The target is a bacterial acyl-CoA hydrolase: MARPSDANIYGDVFGGWIMSHVDIAASLVAARRANGRVVTVAVNSFVFKQPVFVGDLLSFYADVVRTGRTSMTIDVEVFAQRMHAPNNVVRVTEASLTFVATGDDRRPRPIPPL

The starting binder is a nanobody, numbered sequentially along its chain: QVQLVESGGGLVQPGGSLRLSCAASGFTFSDSYMTWVRQAPGKGPEWIAVIVNNIPILRTDSTKGRFTISRDNAKNTLYLQMTSLKPEDTALYYCAKEKDNPGYNGFDYRGPGTQVTVSS

Predicted starting complex, target first:
């Protein structure tokens, strides 16, 4: 749930808050696919479809859409259930991020097979 | 010491709903990333959703819009609300505690699971 401290004086949640949570969601998916440490190497796109308001219940949907030898591309969709209209669930954000799997030496490593 | 116990599974008709619970003890529940995983017969485990700082992060596609993860830190309980259930949702559902954040070292502990069977 988005909090008052995460918003401007008009109740619109800051884009940076949304972006940081998109990165968290994507990194978890990437880390699980890589069975280990990953680093964000690119935010390929970030599209603000609709504003996010204080009191919105957010859900983050993330999936691996492409893998290279050491890299993964993760798509994220963010949905908001509006506090005052709970049957109104809308897509508020779409994003694409690229991660690289790294080893203990922080160098790129191959992504394990499925 | 660490204990996770799932409940709320059972037999349900297609289109039905279930709410799974995972009672946790033996660790600081509010500080932990908690995950729901399912495993259908003859298939590998499939993580469904993780909750991080009360923020739900869900897998896409097969469960999108139908499953919701939540936690009650006062009751040390993790929940999975399942709606519009389909036969392909038939699986053993279990909760897991992450070993390290953000979870790239696997799970420390998992519960024994609760069976969900969706059939007419």
């Amino acid at each position: 749930m988005a909090r008052p401290s995460d918003a401007n004086i008009y109740g619109d949640v800051f884009g940076g808050w949304i972006m940081s949570h998109v990165d968290i969601a994507a990194s978890l998916v990437a880390a699980r696919r890589a069975n280990g440490r990953v680093v964000t190497v690119a935010v390929n796109s970030f599209v603000f479809k609709q504003p996010v308001f204080v009191g919105d219940l957010l859900s983050f949907y993330a999936d691996v859409v492409r893998t290279g030898r050491t890299s993964m591309t993760i798509d994220v969709e963010v949905f908001a259930q509006r506090m005052h209209a709970p049957n109104n669930v809308v897509r508020v954000t779409e994003a694409s991020l690229t991660f690289v799997a790294t080893g203990d030496d922080r160098r790129p490593r191959p992504i394990p097979p499925l | 010491q660490v204990q996770l116990v799932e409940s709320g599974g059972g037999l349900v008709q297609p289109g039905g709903s279930l709410r799974l619970s995972c009672a946790a003890s033996g660790f600081t529940f509010s500080d932990s990333y908690m995950t729901w995983v399912r495993q259908a017969p003859g298939k590998g485990p499939e993580w469904i959703a993780v909750i991080v700082n009360n923020i739900p992060i869900l897998r896409t596609d097969s469960t999108k819009g139908r499953f919701t993860i939540s936690r009650d830190n006062a009751k040390n309980t993790l929940y999975l609300q399942m709606t519009s259930l389909k036969p392909e949702d038939t699986a053993l559902y279990y909760c897991a505690k992450e070993k390290d954040n953000p979870g790239y070292n696997g799970f420390d502990y998992r519960g024994p699971g609760t069976q969900v069977t969706v059939s007419s």

Every structure and every change in binding described here is computed, not measured.

Good or bad for binding: E98K? In the binder's CDR3, E98 forms a salt bridge with R32 on a target helix.

Prediction: Bad. The design has no reliable modelled pose. Reversing the charge probably turns an attraction to R32 into a repulsion, and the starting design remains the parent.

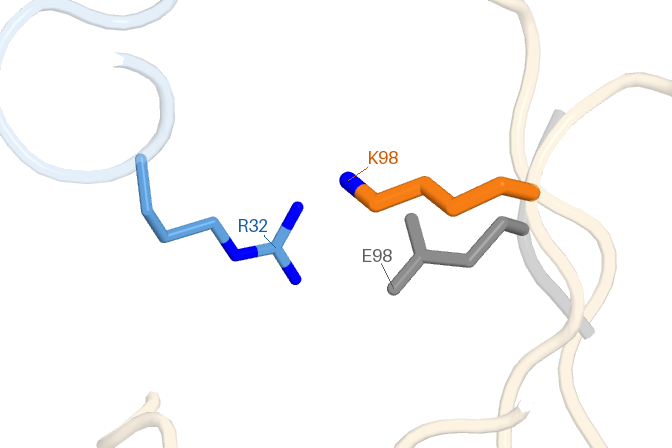
E98K beside target R32, with the old side chain gray, the new one orange and the target blue. In every panel, a dashed line is a polar contact in that particular model; the text counts only contacts that most of the models share.

Is N54V worth making in the binder? N54, in CDR2, only grazes target M1.

Prediction: Not for binding; no real change is expected. Valine also just brushes M1, which suggests that neither side chain contributes much. The parent keeps N54.

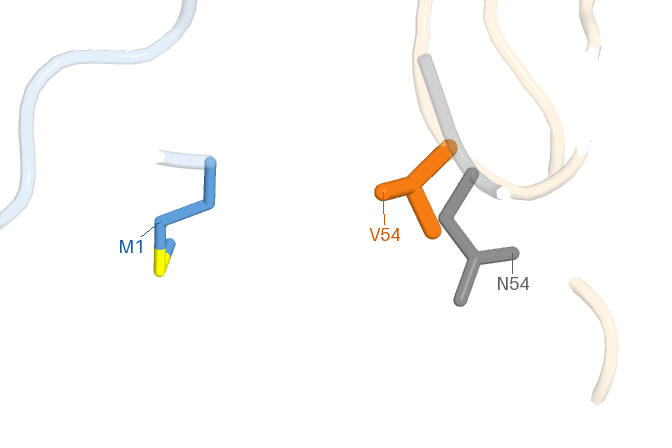
N54V beside target M1.

What's the binding verdict on I55L? This CDR2 isoleucine rests against the target's helix residue H21 and strand residue F60.

Prediction: Favorable, with much stronger binding. Leucine keeps both contacts and adds target I24, perhaps because branching farther from the backbone fits the space between helix and strand better. Binder V50 also gains contact with target L28 and R32, and binder Y104 with target N35. This design becomes the parent.

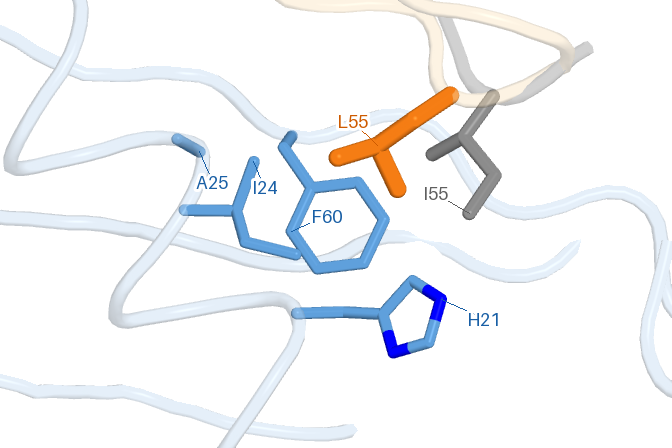
I55L with target H21, I24, A25 and F60.

How would R59K change the binder's engagement with the target? R59, in CDR2, lightly touches target Y61, A62 and D63.

Prediction: It greatly weakens engagement. Lysine still skims Y61 and A62, while binder Y104 loses target N35. These small changes do not explain so large a drop. R59 stays.

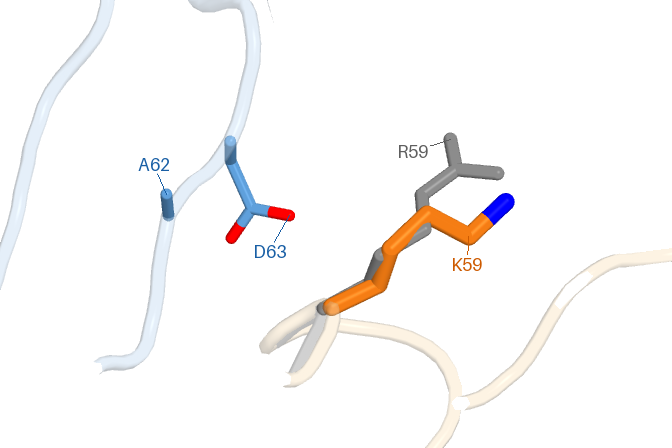
R59K with target A62 and D63.

Is the T35E/V52F design predicted to bind more strongly? T35 in CDR1 hydrogen-bonds to target R32, and V52 in CDR2 hardly reaches target L28.

Prediction: No, it appears to bind far more weakly and is set aside. No dependable pose emerges. Glutamate could in principle pair with arginine, but both new side chains are larger and either might crowd the interface.

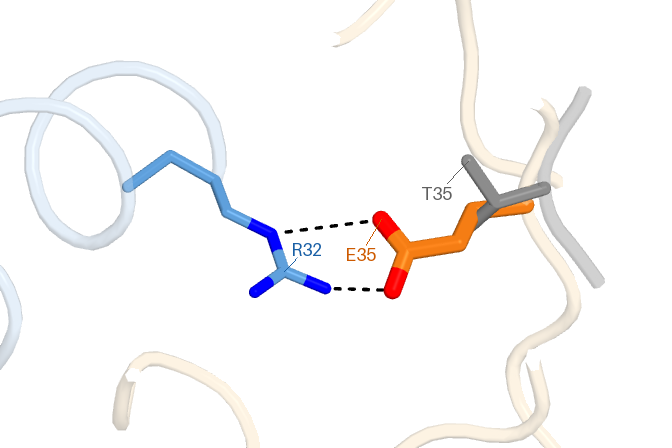
T35E beside target R32.

Before I put G103F on the order sheet, does it hurt binding? G103, in CDR3, makes only glancing contact with target R32.

Prediction: Yes, binding is expected to suffer. The new ring lies against target S27, L28 and A31, and other contacts appear, but target R32 loses its hydrogen bond to binder T35 and its packing with binder V50. Making room for the ring may cost more than it gains. The parent keeps glycine.

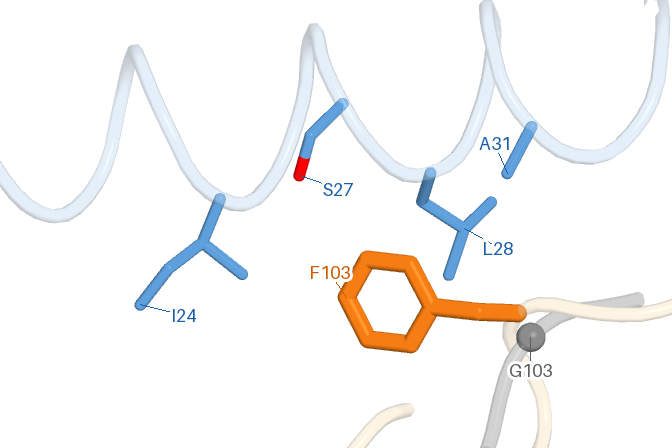
G103F with target I24, S27, L28 and A31.

Good or bad for binding: Y33W? This CDR1 tyrosine sits against target L28.

Prediction: Bad, by a wide margin. Tryptophan still meets L28, and binder N105 gains contact with target N35, so the contacts offer no clear reason for the loss. Y33 stays.

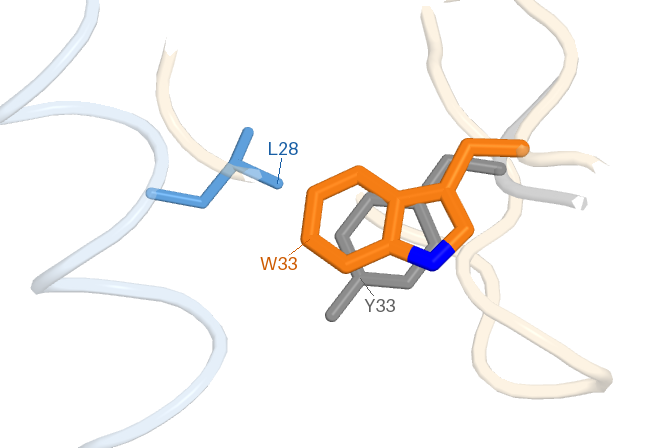
Y33W beside target L28.

I'm thinking about L58I/E98D for the binder. Is it worth it? In CDR2, L58 forms backbone hydrogen bonds with target F60 and A62 and leans on target Y61, while E98 in CDR3 pairs with target R32.

Prediction: Probably, yes. A gain in binding is predicted. I58 preserves the strand pairing and the Y61 contact, and D98 preserves the salt bridge, although binder Y104 loses target N35. Isoleucine's preference for strands may steady the pairing, or the shorter acid may suit R32 better, but neither substitution can be credited alone. Both join I55L in the new parent.

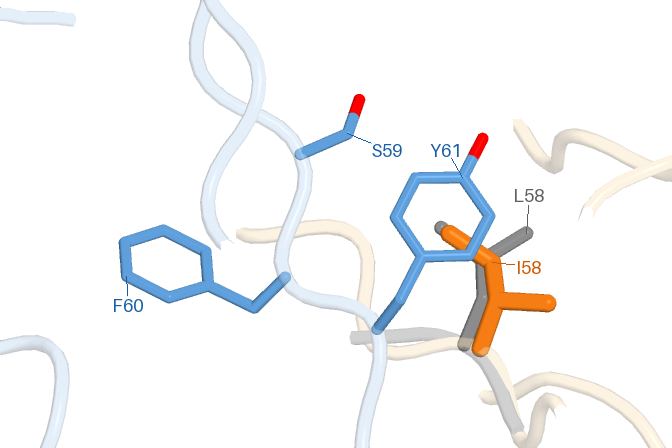
L58I with target S59, F60 and Y61.

What's the binding verdict on P56I? The backbone of this CDR2 proline hydrogen-bonds to that of target F60.

Prediction: Unfavorable, with much weaker binding. The binder shifts, leaving I56 in faint contact with target L58 and F60. Binder I57 now bonds to the F60 backbone in place of binder I58, and binder T35 and V50 lose their hold on target R32. Proline's rigidity probably helps align the paired strands, and P56 is retained.

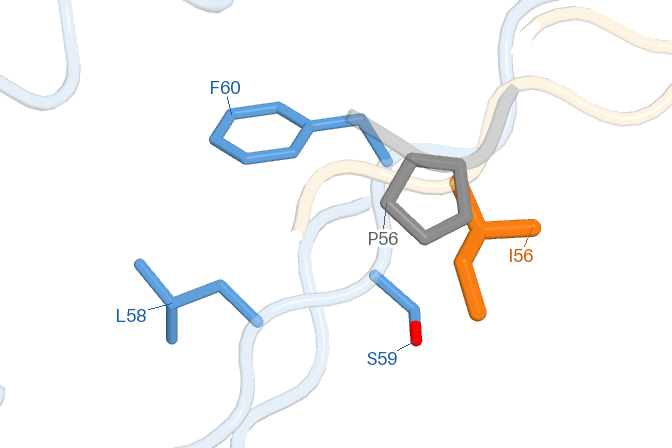
P56I with target L58, S59 and F60.

How would D98E/G103F change the binder's engagement? In the parent, both CDR3 residues hold target R32, D98 through a salt bridge and G103 through a backbone hydrogen bond.

Prediction: It weakens engagement. E98 keeps the bridge and F103 meets target S27 and A31, but binder T35 and V50 lose their R32 contacts. G103F alone causes those same losses, which points to the ring, though the longer acid may contribute. Neither is kept.

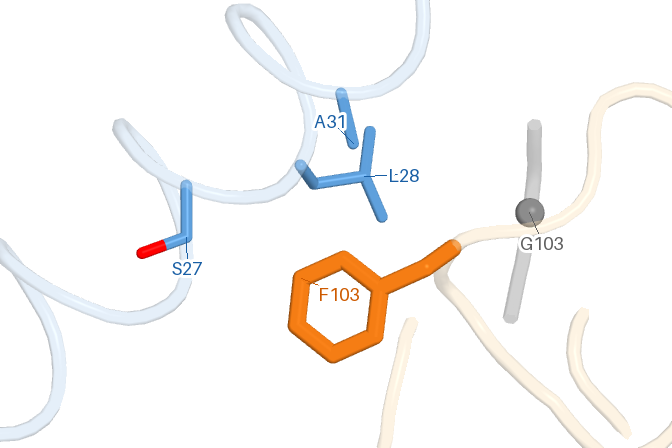
G103F with target S27, L28 and A31.

Is L55Y/Y104T predicted to bind more strongly? Binder L55 nestles among target H21, I24 and F60, while Y104 in CDR3 covers target A31, G36 and R37.

Prediction: No, it appears to bind more weakly. Y55 hydrogen-bonds to the backbone of target M1 and touches target W17, H21 and F60, but loses I24. T104 makes no lasting contact. A poorer fit at 55 or the missing ring at 104 could be responsible, and the parent stands.

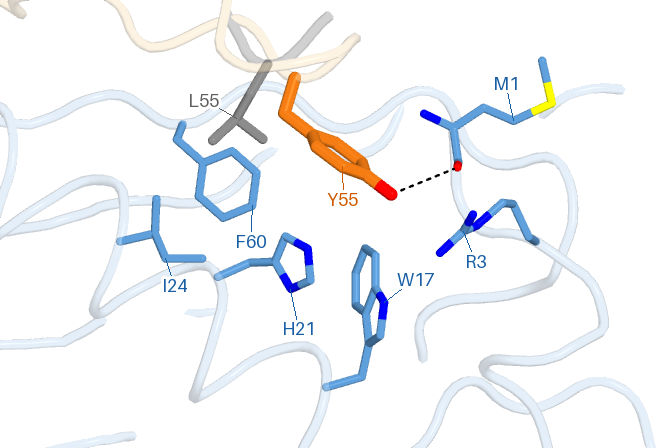
L55Y with target M1, R3, W17, H21, I24 and F60.

Before I order Y104H/F107Y, does it hurt binding? Binder Y104 lies across target A31, G36 and R37, and F107, also in CDR3, just brushes target R32.

Prediction: Yes, modelled binding suffers. H104 finds no steady contact, Y107 remains peripheral, and binder G103 loses its hydrogen bond to R32. The smaller, more polar histidine seems the likelier cause, though it is not tested alone. Neither substitution is carried forward.

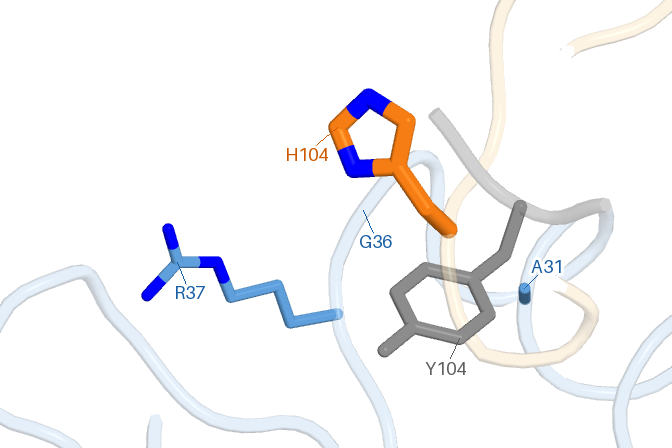
Y104H with target A31, G36 and R37, the old binder overlaid on the new pose.

Good or bad for binding: L55S/I57V? In CDR2, L55 contacts target H21, I24 and F60, and I57 contacts target A25 and L28.

Prediction: Very bad. S55 keeps F60 and bonds to the backbone of target M1, but gives up H21 and I24. V57 keeps A25 and trades L28 for F60. Shrinking both side chains probably leaves this largely hydrophobic surface poorly filled. The parent is unchanged.

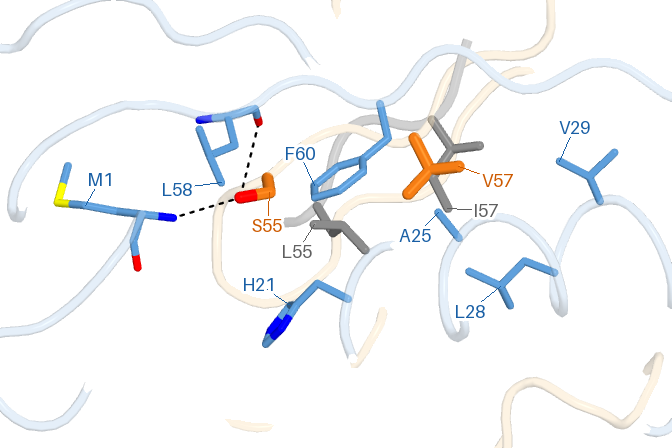
L55S/I57V with target M1, H21, A25, L28 and F60.

Would P56V/Y104F be worth making? Binder P56 pairs with the backbone of target F60, and binder Y104 rests on target A31, G36 and R37.

Prediction: Probably not; binding is predicted to fall sharply. The pose is too uncertain to read contacts from. Given P56I, losing proline is a plausible cause, while the effect of removing the tyrosine hydroxyl remains unknown. The design is dropped.

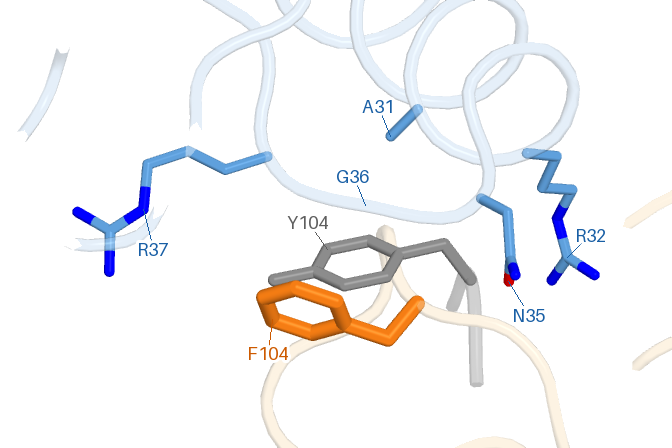
Y104F with target A31, R32, N35, G36 and R37.

What's the binding verdict on P56V/I58F? Both binder residues hydrogen-bond to the backbone of target F60, and I58 also bonds to target A62 and touches target Y61.

Prediction: Unfavorable, with far weaker binding. The pose moves and these backbone bonds disappear, with V56 only grazing target L58 and F60, and binder F58 only grazing F60. Losing proline, adding a bulky ring, or both may disrupt the strand pairing. The parent stays.

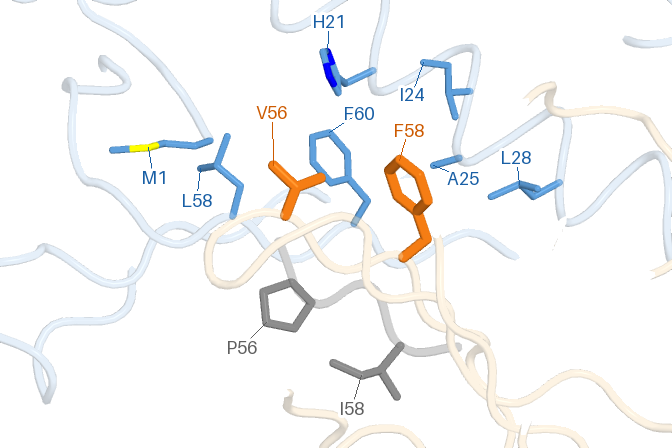
P56V/I58F with target H21, I24, L28, L58 and F60, the old binder overlaid on the new pose.

How would Y33W change engagement in the current parent? Here binder Y33 has no consistent contact with the target.

Prediction: It weakens engagement. W33 reaches target L28 and binder N105 engages target R32, but binder G103 loses its bond to R32 and binder Y104 loses target A31 and G36. The larger ring may disturb CDR3, although the earlier Y33W design falls without these losses, so the cause is uncertain. Y33 is kept.

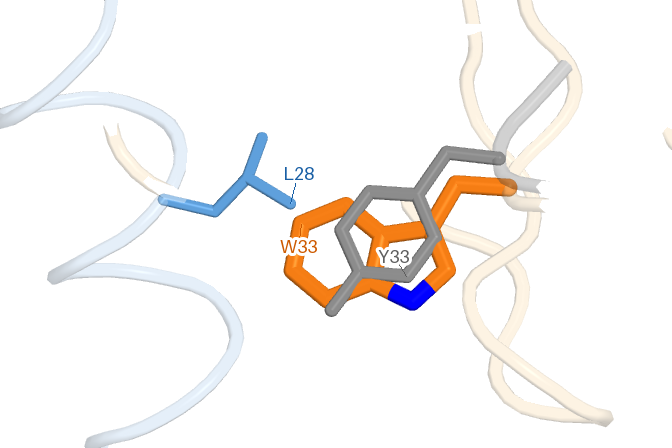
Y33W next to target L28.

The best design overall is I55L/L58I/E98D, predicted to bind far better than the start, with moderate confidence in its modelled interface: QVQLVESGGGLVQPGGSLRLSCAASGFTFSDSYMTWVRQAPGKGPEWIAVIVNNLPIIRTDSTKGRFTISRDNAKNTLYLQMTSLKPEDTALYYCAKDKDNPGYNGFDYRGPGTQVTVSS

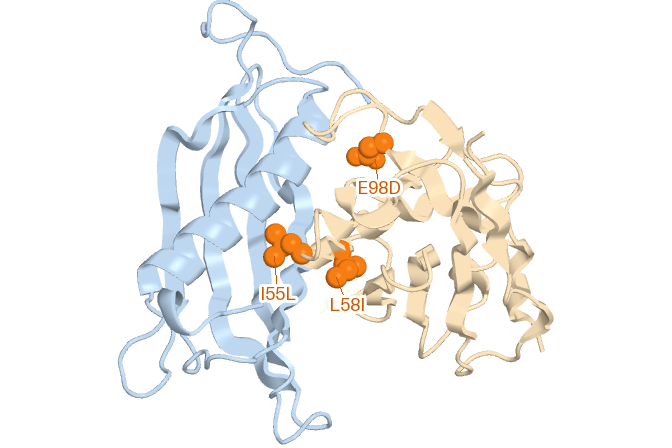
The final complex, with the target pale blue, the binder pale orange and the side chains of I55L/L58I/E98D as orange spheres.

What does this target want from a binder?

The predictions favor a CDR2 that pairs its backbone with the target strand at F60 and A62 while laying aliphatic side chains against the neighboring helix. In the binder, that means leucine at 55, the one substitution with a gain of its own, then proline at 56 and isoleucine at 57 and 58. They also favor surrounding target R32 with an acid at binder position 98, hydrogen bonds from T35 and the G103 backbone, and packing from W47 and V50. Binder Y104 extends the interface over target A31, G36 and R37.

The predictions disfavor lysine at binder position 98 or 59, tryptophan at 33, phenylalanine at 103 and replacing P56. Designs that shrink 55 and 57 or replace Y104 also fare worse, though only paired substitutions test them. Extra contacts tend not to improve predicted binding when they come at the expense of the strand pairing or the network around target R32.